User: The target is the C-deglycosylation enzyme beta subunit from Hyphomicrobiales, and the binder is a nanobody. Residues are numbered sequentially along each chain.
Target: MMFDKVIDEGTLRALPSGFSVGVRLPWYRALPLSTISVNSLRIDGQDVAPERVRFMVNDKAYSLPELADLFEEMWFTTDTATLEVADWGLTAGSEHEITAEIEIRPPYIKGLRRVGRVTKTMRVH
Starting nanobody: DVQLVESGGGLVQPGGSLRLSCAASESISNDNIFAWYRQGPGEQRELVAVILPGNETLYADSVKGRFTISRDNAKNMVYLLMSNLRPEDTAVYYCNRGSEEPWGQGTQVTVSS

Structure prediction before any mutation:
């Protein structure tokens, strides 16, 4: 099981009023959303404000603060979640450097905080 | 039921080294998680080190660079090698499998001059 990936390759997409990028759970088994955090998202060296980010998985969309209350919503290791960023337009075909940092706190390892941080250069599709 | 037995504690001077052992009652493999915790006088139990599937290791900031967790699957053993010990490392040390909650007796480490 590959669990240090974080950013899913080839998933940078332009949206009408923003962009999106795919992320993978940096862990070897499924976790409840309440045990994960998106610590940061950067594009071309600039931080994306957390309130501009929606976390989308299981055909549902959440604000980042909402994740903390989702004890029963699972993120499976085989699923790509989508980070949607509002009000940040990208030009189709352009290249960007994306950095994502995802923290996990597996409930069965009390006190563990593991951070996966990856930077990828991707072309917008 | 899986039993984990800690040993190897003792009295050591500051700057010294000590290796703790955790003997597992059943076969262990690279698919297992093992963790060392410690509890100092009047303190809550805290995570010290974890070894994950694939042998990735994680450490509390207070012990990074000084402690090393490892395992020997052939001997059913997990180890904590402690170097450059300090008085604040004084604690009862516990080994645990992450998902299992019965704590062993632990092994006392005392760092004193």
């Amino acid at each position: 099981m590959m669990f240090d990936k974080v950013i899913d390759e080839g998933t940078l997409r332009a949206l009408p009023s923003g962009f999106s990028v795919g992320v993978r759970l940096p862990w070897y088994r499924a976790l409840p959303l309440s045990t994960i955090s998106v610590n940061s998202l950067r594009i071309d060296g600039q931080d994306v404000a957390p309130e501009r980010v929606r976390f989308m998985v299981n055909d549902k969309a959440y604000s980042l603060p909402e994740l903390a209350d989702l004890f029963e919503e699972m993120w499976f290791t085989t699923d790509t979640a989508t980070l949607e960023v509002a009000d940040w337009g990208l030009t189709a075909g352009s290249e960007h450097e994306i950095t994502a940092e995802i923290e996990i706190r597996p409930p069965y390892i009390k006190g563990l905080r593991r951070v996966g941080r990856v930077t990828k250069t991707m072309r917008v599709h | 039921d899986v039993q984990l037995v800690e040993s190897g504690g003792g009295l050591v001077q500051p700057g010294g080294s000590l290796r703790l052992s955790c003997a597992a009652s059943e076969s262990i493999s690279n698919d297992n998680i093992f963790a060392w915790y410690r509890q100092g006088p009047g303190e809550q139990r805290e995570l010290v080190a974890v070894i994950l599937p694939g042998n990735e290791t994680l450490y509390a900031d207070s012990v990074k660079g000084r402690f090393t967790i490892s395992r020997d699957n052939a001997k059913n053993m997990v180890y904590l090698l402690m170097s450059n010990l300090r008085p604040e490392d004084t604690a009862v040390y516990y080994c645990n499998r992450g998902s299992e909650e019965p704590w062993g007796q632990g092994t006392q480490v005392t760092v004193s001059s």
Every structure and every verdict here is computed; no affinity has been measured. The first candidate carries G98F. In the starting design, G98 sits in CDR3 and only grazes the target's Y108. What's the predicted binding verdict on this substitution?

Expert: Unfavorable: much weaker predicted binding, so the starting design remains the working design. The model finds no placement of F98 it can trust, so there are no new contacts to read. A likely reason is size: a large aromatic ring replaces a residue with no side chain, where there may be little room.

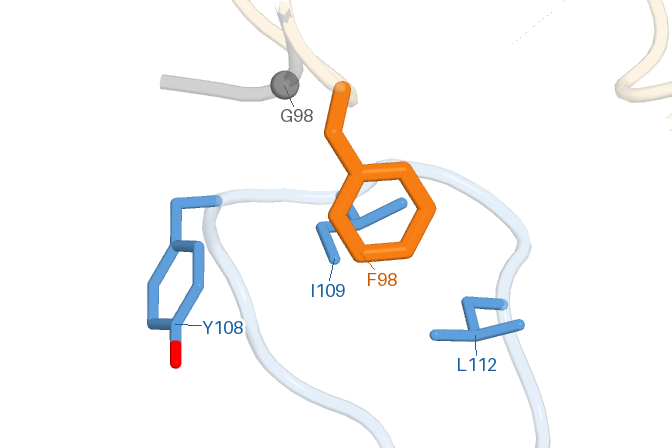
G98F, with the old side chain in gray, the new one in orange and the target's Y108, I109 and L112 in blue; the variant is laid onto the earlier design's pose. Throughout, dashed lines are the polar contacts of just the one model drawn; a bond that most other predictions lack is treated as absent in the text.

User: Next is L58F, in CDR2. L58 rests against the target's L112 and R114. Is the candidate predicted to be a stronger binder than the working design, or a weaker one?

Expert: A weaker one, by a wide margin in the predictions, and L58 stays. Again no reliable pose emerges. Phenylalanine is as greasy as leucine but bulkier and flat, so the problem may be fit rather than polarity.

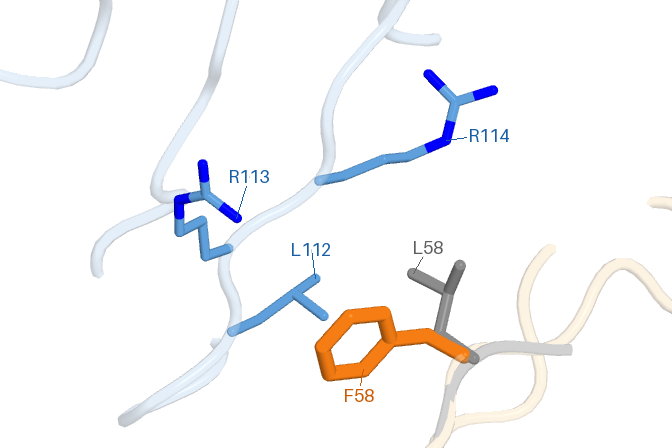
L58F beside the target's L112, R113 and R114, with the variant laid onto the earlier design's pose.

User: Now P53F, also in CDR2. P53 sits against the target's Y28. Up, down or flat for predicted binding?

Expert: Down, and plainly so; P53 is kept. One might hope for two aromatic rings to pair, F53 with the target's Y28, but the model offers no dependable pose showing it. Perhaps the larger, more flexible side chain fits less well than compact proline.

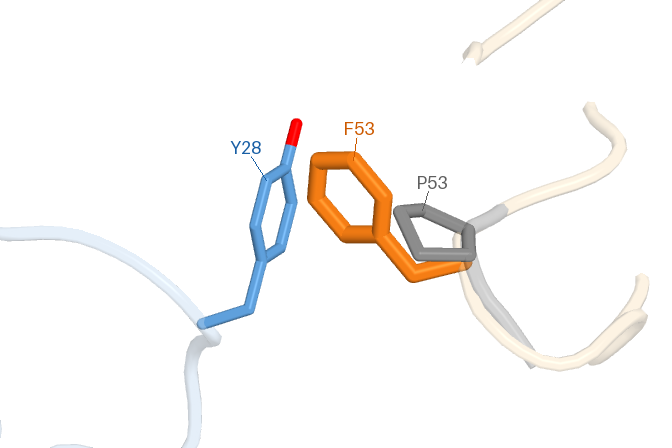
P53F beside the target's Y28, with the variant laid onto the earlier design's pose.

User: Back to CDR3 with G98V, a smaller step up from glycine, which has just that slight contact with the target's Y108. What's the predicted verdict?

Expert: Indifferent: no real change is predicted, and the working design keeps G98. V98 does lie against the target's Y108 and I109, but the backbone-to-backbone hydrogen bond between the neighboring S99 and the target's Y108 disappears. The gain and the loss may roughly cancel.

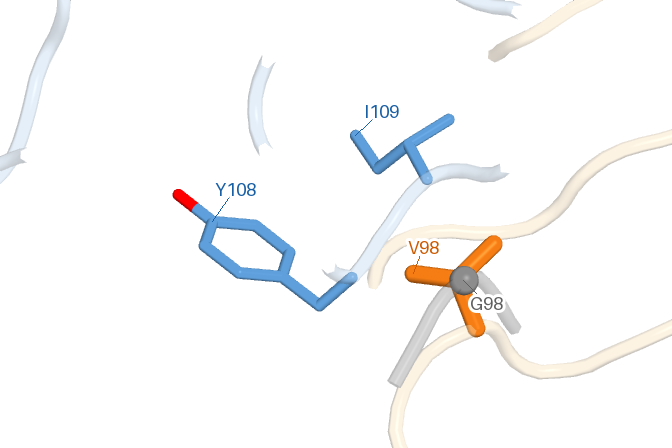
G98V beside the target's Y108 and I109.

User: The next candidate has E56F in CDR2. E56 forms a salt bridge with the target's R114, which the substitution gives up. Stronger or weaker than the working design, by prediction?

Expert: A stronger binder, according to the model, so E56F is carried forward. F56 settles against the target's M1, M2 and F3. Nearby, L58 adds contact with the target's W27, while I33 in CDR1 trades the target's Y28 for its Y108. A greasy aromatic ring suits those nonpolar neighbors, which probably outweighs the lost charge pair.

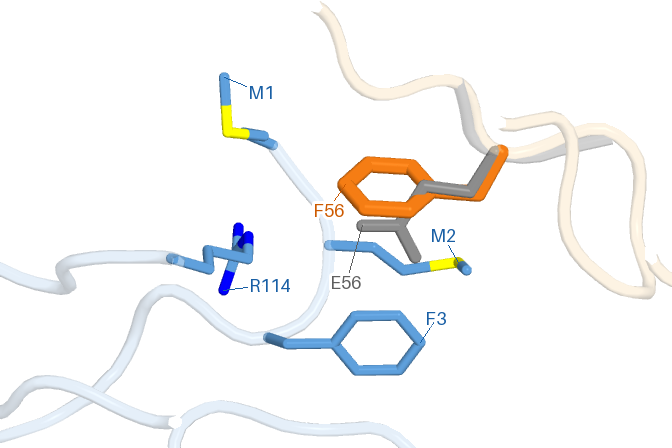
E56F beside the target's M1, M2, F3 and R114, with the old binder laid onto the new pose.

User: With F56 in place, consider L52Q, in CDR2. L52 nestles against the target's W27 and Y28. Does predicted binding go up, down or stay flat?

Expert: Down, steeply, so L52 remains. No pose is firm enough to say what Q52 would touch. Glutamine is close to leucine in size but polar, so the likely cost is putting an amide where a greasy side chain had met two aromatic residues.

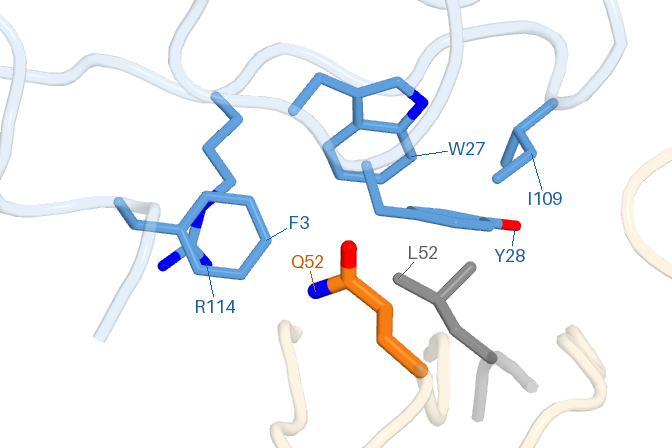
L52Q beside the target's F3, W27, Y28, I109 and R114.

User: Another try at the CDR3 glycine: G98Y. In the working design G98 makes light contact with the target's Y108, I109 and K110. What's the predicted verdict?

Expert: Unfavorable: weaker binding is expected, and G98 stays. Y98 makes only a slight contact with the target's Y108, and the touches on I109 and K110 are gone. The bulky ring brings no visible reward, which fits the idea that space is tight here.

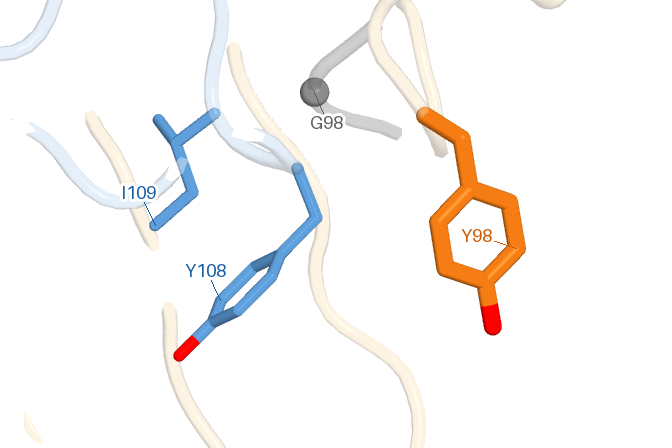
G98Y beside the target's Y108 and I109.

User: L58F returns, this time alongside F56. L58 now touches the target's W27, L112 and R114. Is the candidate a stronger or a weaker predicted binder?

Expert: A much weaker one in the predictions, and L58 is retained. As before, the model gives no pose worth interpreting. The change at position 56 hasn't made phenylalanine acceptable at 58; its extra bulk remains the simplest suspect.

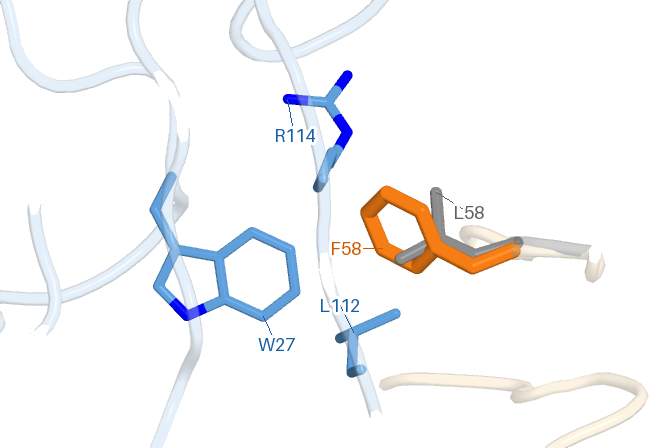
L58F beside the target's W27, L112 and R114, with the variant laid onto the earlier design's pose.

User: Then S99G, in CDR3. S99 has slight contacts with the target's Y108 and K110. Up, down or flat?

Expert: Up, by prediction, and S99G joins E56F in the working design. Yet G99 touches less than S99 did: just a light brush with the target's K110. The contacts don't explain the gain. Glycine's greater backbone freedom might help the loop settle, but that is a guess.

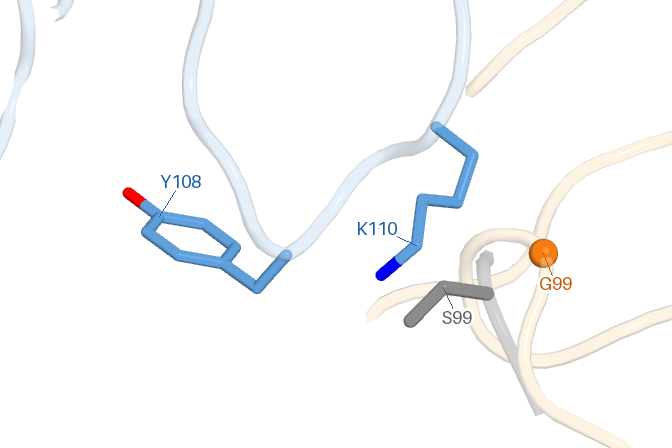
S99G beside the target's Y108 and K110.

User: The next candidate is P53E. P53 still sits against the target's Y28. What's the predicted verdict on swapping in an acid?

Expert: Indifferent: predicted binding is essentially unchanged, and P53 is kept. E53 stays against the target's Y28, forms a hydrogen bond with it, and adds a salt bridge to the target's R29. Those polar gains may be offset by the cost of taking a charged group out of water.

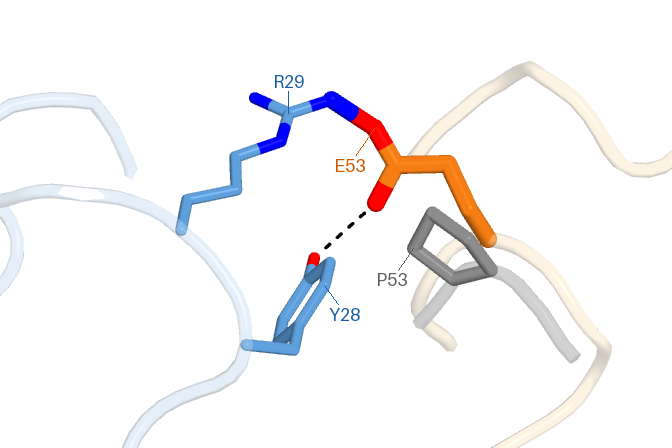
P53E beside the target's Y28 and R29.

User: What about F56E, which restores the starting residue while keeping G99? F56 currently lies against the target's F3. Stronger or weaker, by prediction?

Expert: Far weaker, the model says, so F56 stays. E56 still touches the target's F3, but no salt bridge with the target's R114 appears. A charged side chain against a phenylalanine is a poor match, which likely explains much of the drop.

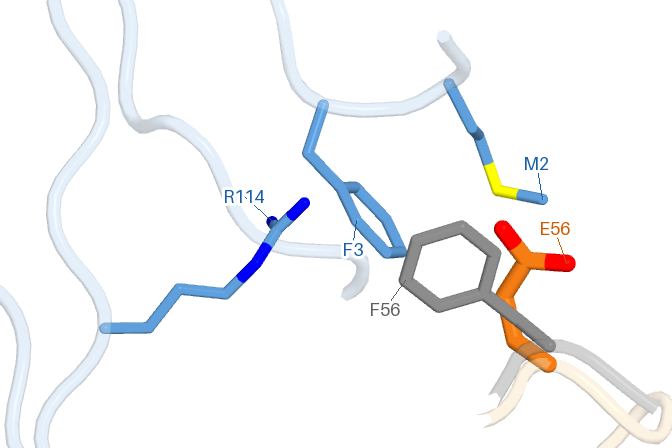
F56E beside the target's M2, F3 and R114.

User: Now L52A. L52 contacts the target's W27 and Y28. Does predicted binding move up, down or not at all?

Expert: Down, by a large step, leaving L52 in place. A52 keeps the target's Y28 but loses W27. Alanine is nonpolar yet short, so it probably leaves part of the greasy surface uncovered.

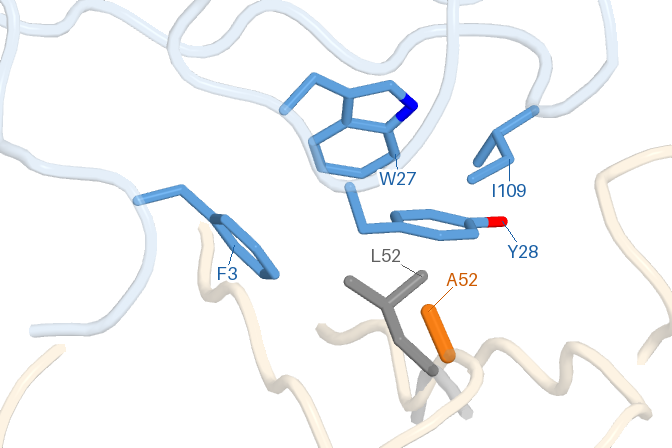
L52A beside the target's F3, W27, Y28 and I109.

User: The same truncation at the other leucine, L58A. L58 touches the target's W27, L112 and R114. What's the predicted verdict?

Expert: Unfavorable: much weaker binding is predicted, and L58 holds its place. A58 keeps only a faint contact with the target's L112. The missing side-chain bulk is the likely cause.

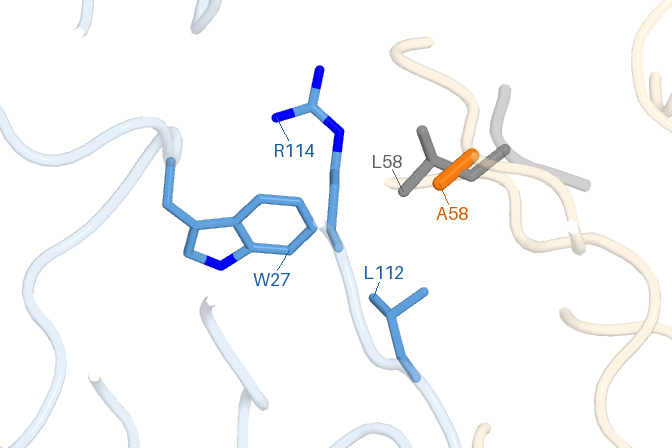
L58A beside the target's W27, L112 and R114.

User: And in the opposite direction, L58W, replacing the same leucine and its contacts with the target's W27, L112 and R114? Is it a stronger or a weaker predicted binder?

Expert: A much weaker one, as modelled, so L58 is unchanged. No trustworthy pose shows where W58 would go. With alanine too small and tryptophan far larger, the site seems to favor an intermediate size.

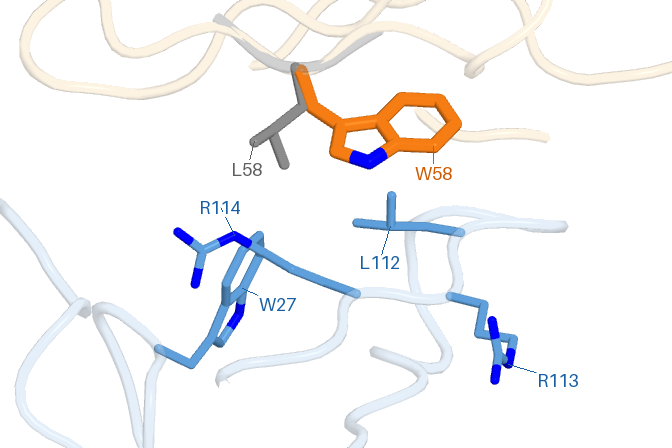
L58W beside the target's W27, L112, R113 and R114, with the variant laid onto the earlier design's pose.

User: L58F comes up once more, now with both F56 and G99 present. L58's contacts are still the target's W27, L112 and R114. Up, down or flat?

Expert: Down in the predictions, though less severely than in the two earlier backgrounds; L58 stays. This time there is a readable pose: F58 keeps all three contacts and adds the target's F3. More contact doesn't mean better predicted binding here, perhaps because the ring fits less comfortably than leucine.

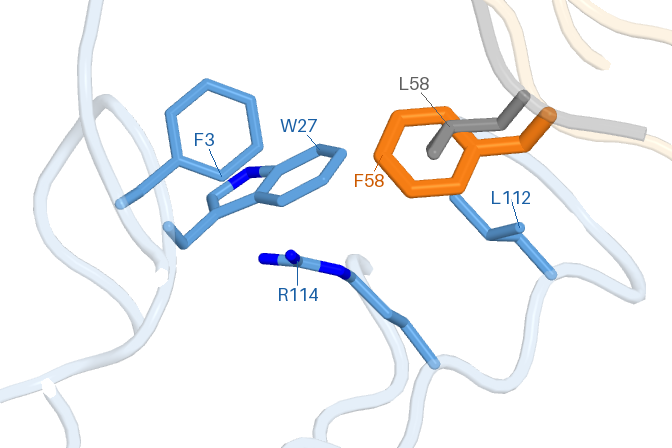
L58F beside the target's F3, W27, L112 and R114.

User: Next, L52I, a change of shape more than of chemistry. L52 lies against the target's W27 and Y28. What's the predicted verdict?

Expert: Favorable: stronger binding is predicted, and L52I is carried forward with E56F and S99G. I52 touches the same two target residues, while F56 gains contact with the target's R114. Isoleucine keeps leucine's greasiness but branches closer to the backbone, which may suit this spot; the contacts alone don't settle it.

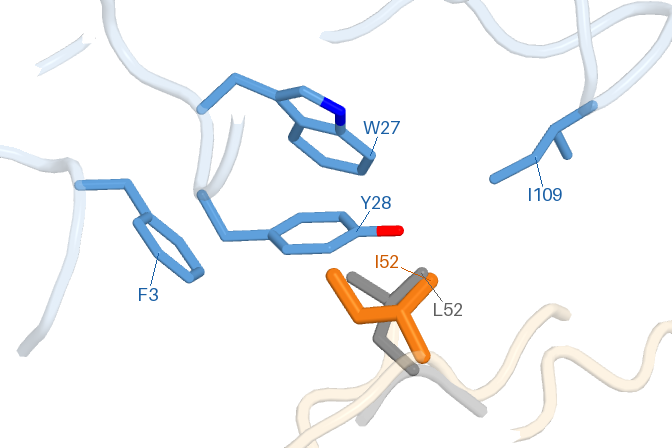
L52I beside the target's F3, W27, Y28 and I109.

User: With I52 present, F56E is tested again. F56 now touches the target's M1, F3 and R114. Stronger or weaker than the working design, by prediction?

Expert: Weaker, the model indicates, so F56 is kept. E56 retains the target's F3 but loses M1 and R114, and the original salt bridge doesn't return. Glutamate again looks like a poor partner for this largely nonpolar patch.

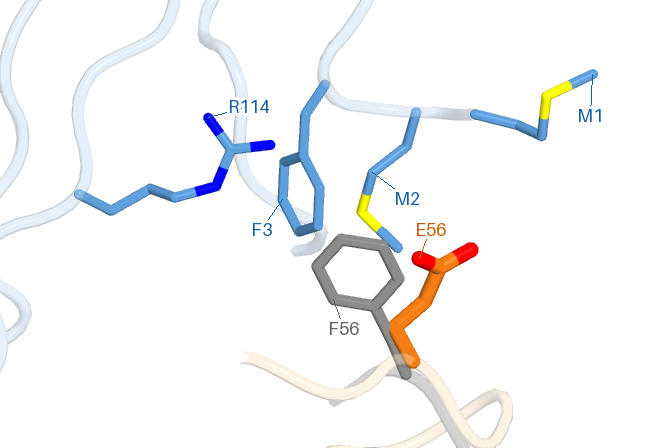
F56E beside the target's M1, M2, F3 and R114.

User: Then G99E in CDR3, where G99 just skims the target's K110. Up, down or flat?

Expert: Down, by prediction, and G99 stays. That happens even though E99 lies against the target's Y108 and its backbone hydrogen-bonds to that residue's backbone. The light touch on K110 is lost, with no salt bridge in its place. The added bulk and charge may cost more than these contacts return.

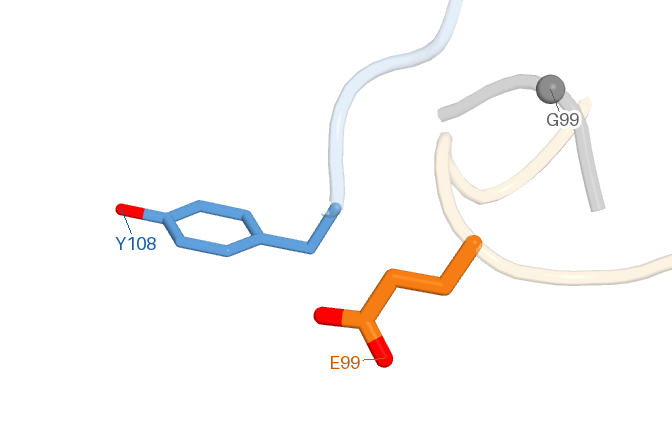
G99E beside the target's Y108, with the old binder laid onto the new pose.

User: Last, the shorter acid, G99D, at the same glycine and its slight contact with the target's K110. What's the predicted verdict?

Expert: Unfavorable: weaker binding is expected, and G99 remains. D99 has only a marginal contact with the target's Y108 and none with K110. As with glutamate, a charged side chain seems to bring no useful partner.

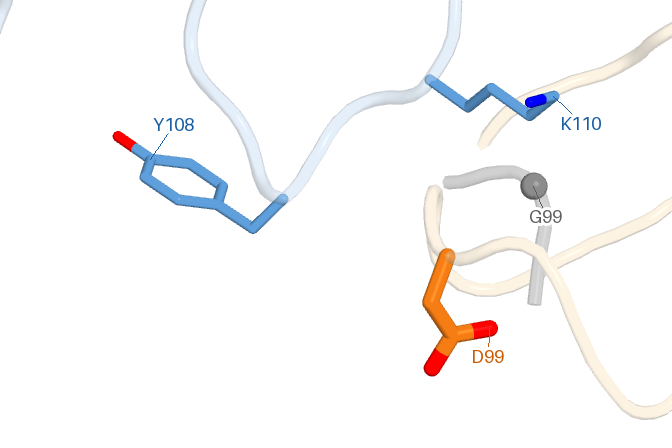
G99D beside the target's Y108 and K110.

User: Which design is the overall best, then?

Expert: The one carrying L52I, E56F and S99G, predicted to bind far better than the starting design.
Final nanobody: DVQLVESGGGLVQPGGSLRLSCAASESISNDNIFAWYRQGPGEQRELVAVIIPGNFTLYADSVKGRFTISRDNAKNMVYLLMSNLRPEDTAVYYCNRGGEEPWGQGTQVTVSS

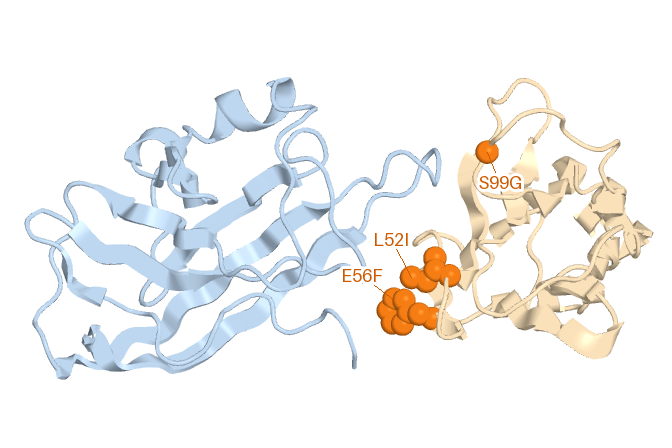
The whole final complex, with the target in pale blue, the binder in pale orange and the side chains that differ from the start as orange spheres.

User: What does this target want from a binder?

Expert: The predictions favor a greasy CDR2 surface. Position 52 needs a mid-sized aliphatic side chain against the target's W27 and Y28: isoleucine is preferred to leucine, while alanine and glutamine fare much worse. Position 58 wants leucine, facing W27, L112 and R114; alanine, phenylalanine and tryptophan all lose ground. At 56, phenylalanine suits the target's M1 and F3 better than glutamate does, in every background tried.

Position 53 is less clear-cut. Proline is favored over phenylalanine, but glutamate does about as well, though the two were tried in different backgrounds.

In CDR3, the predictions favor staying small. At 98, glycine and valine come out level, while phenylalanine and tyrosine do worse. At 99, glycine is preferred to serine, aspartate and glutamate, for reasons the contacts leave open.

I33, Y37, L47 and V50 also contact the target in the final model, with Y37's side chain hydrogen-bonding to the backbone of the target's K110. None of them was varied, so keeping them is a cautious choice, not a tested lesson.

What to avoid is polarity at 52, acids at 56 and 99, large rings at 98, and any assumption that more contacts mean a better prediction.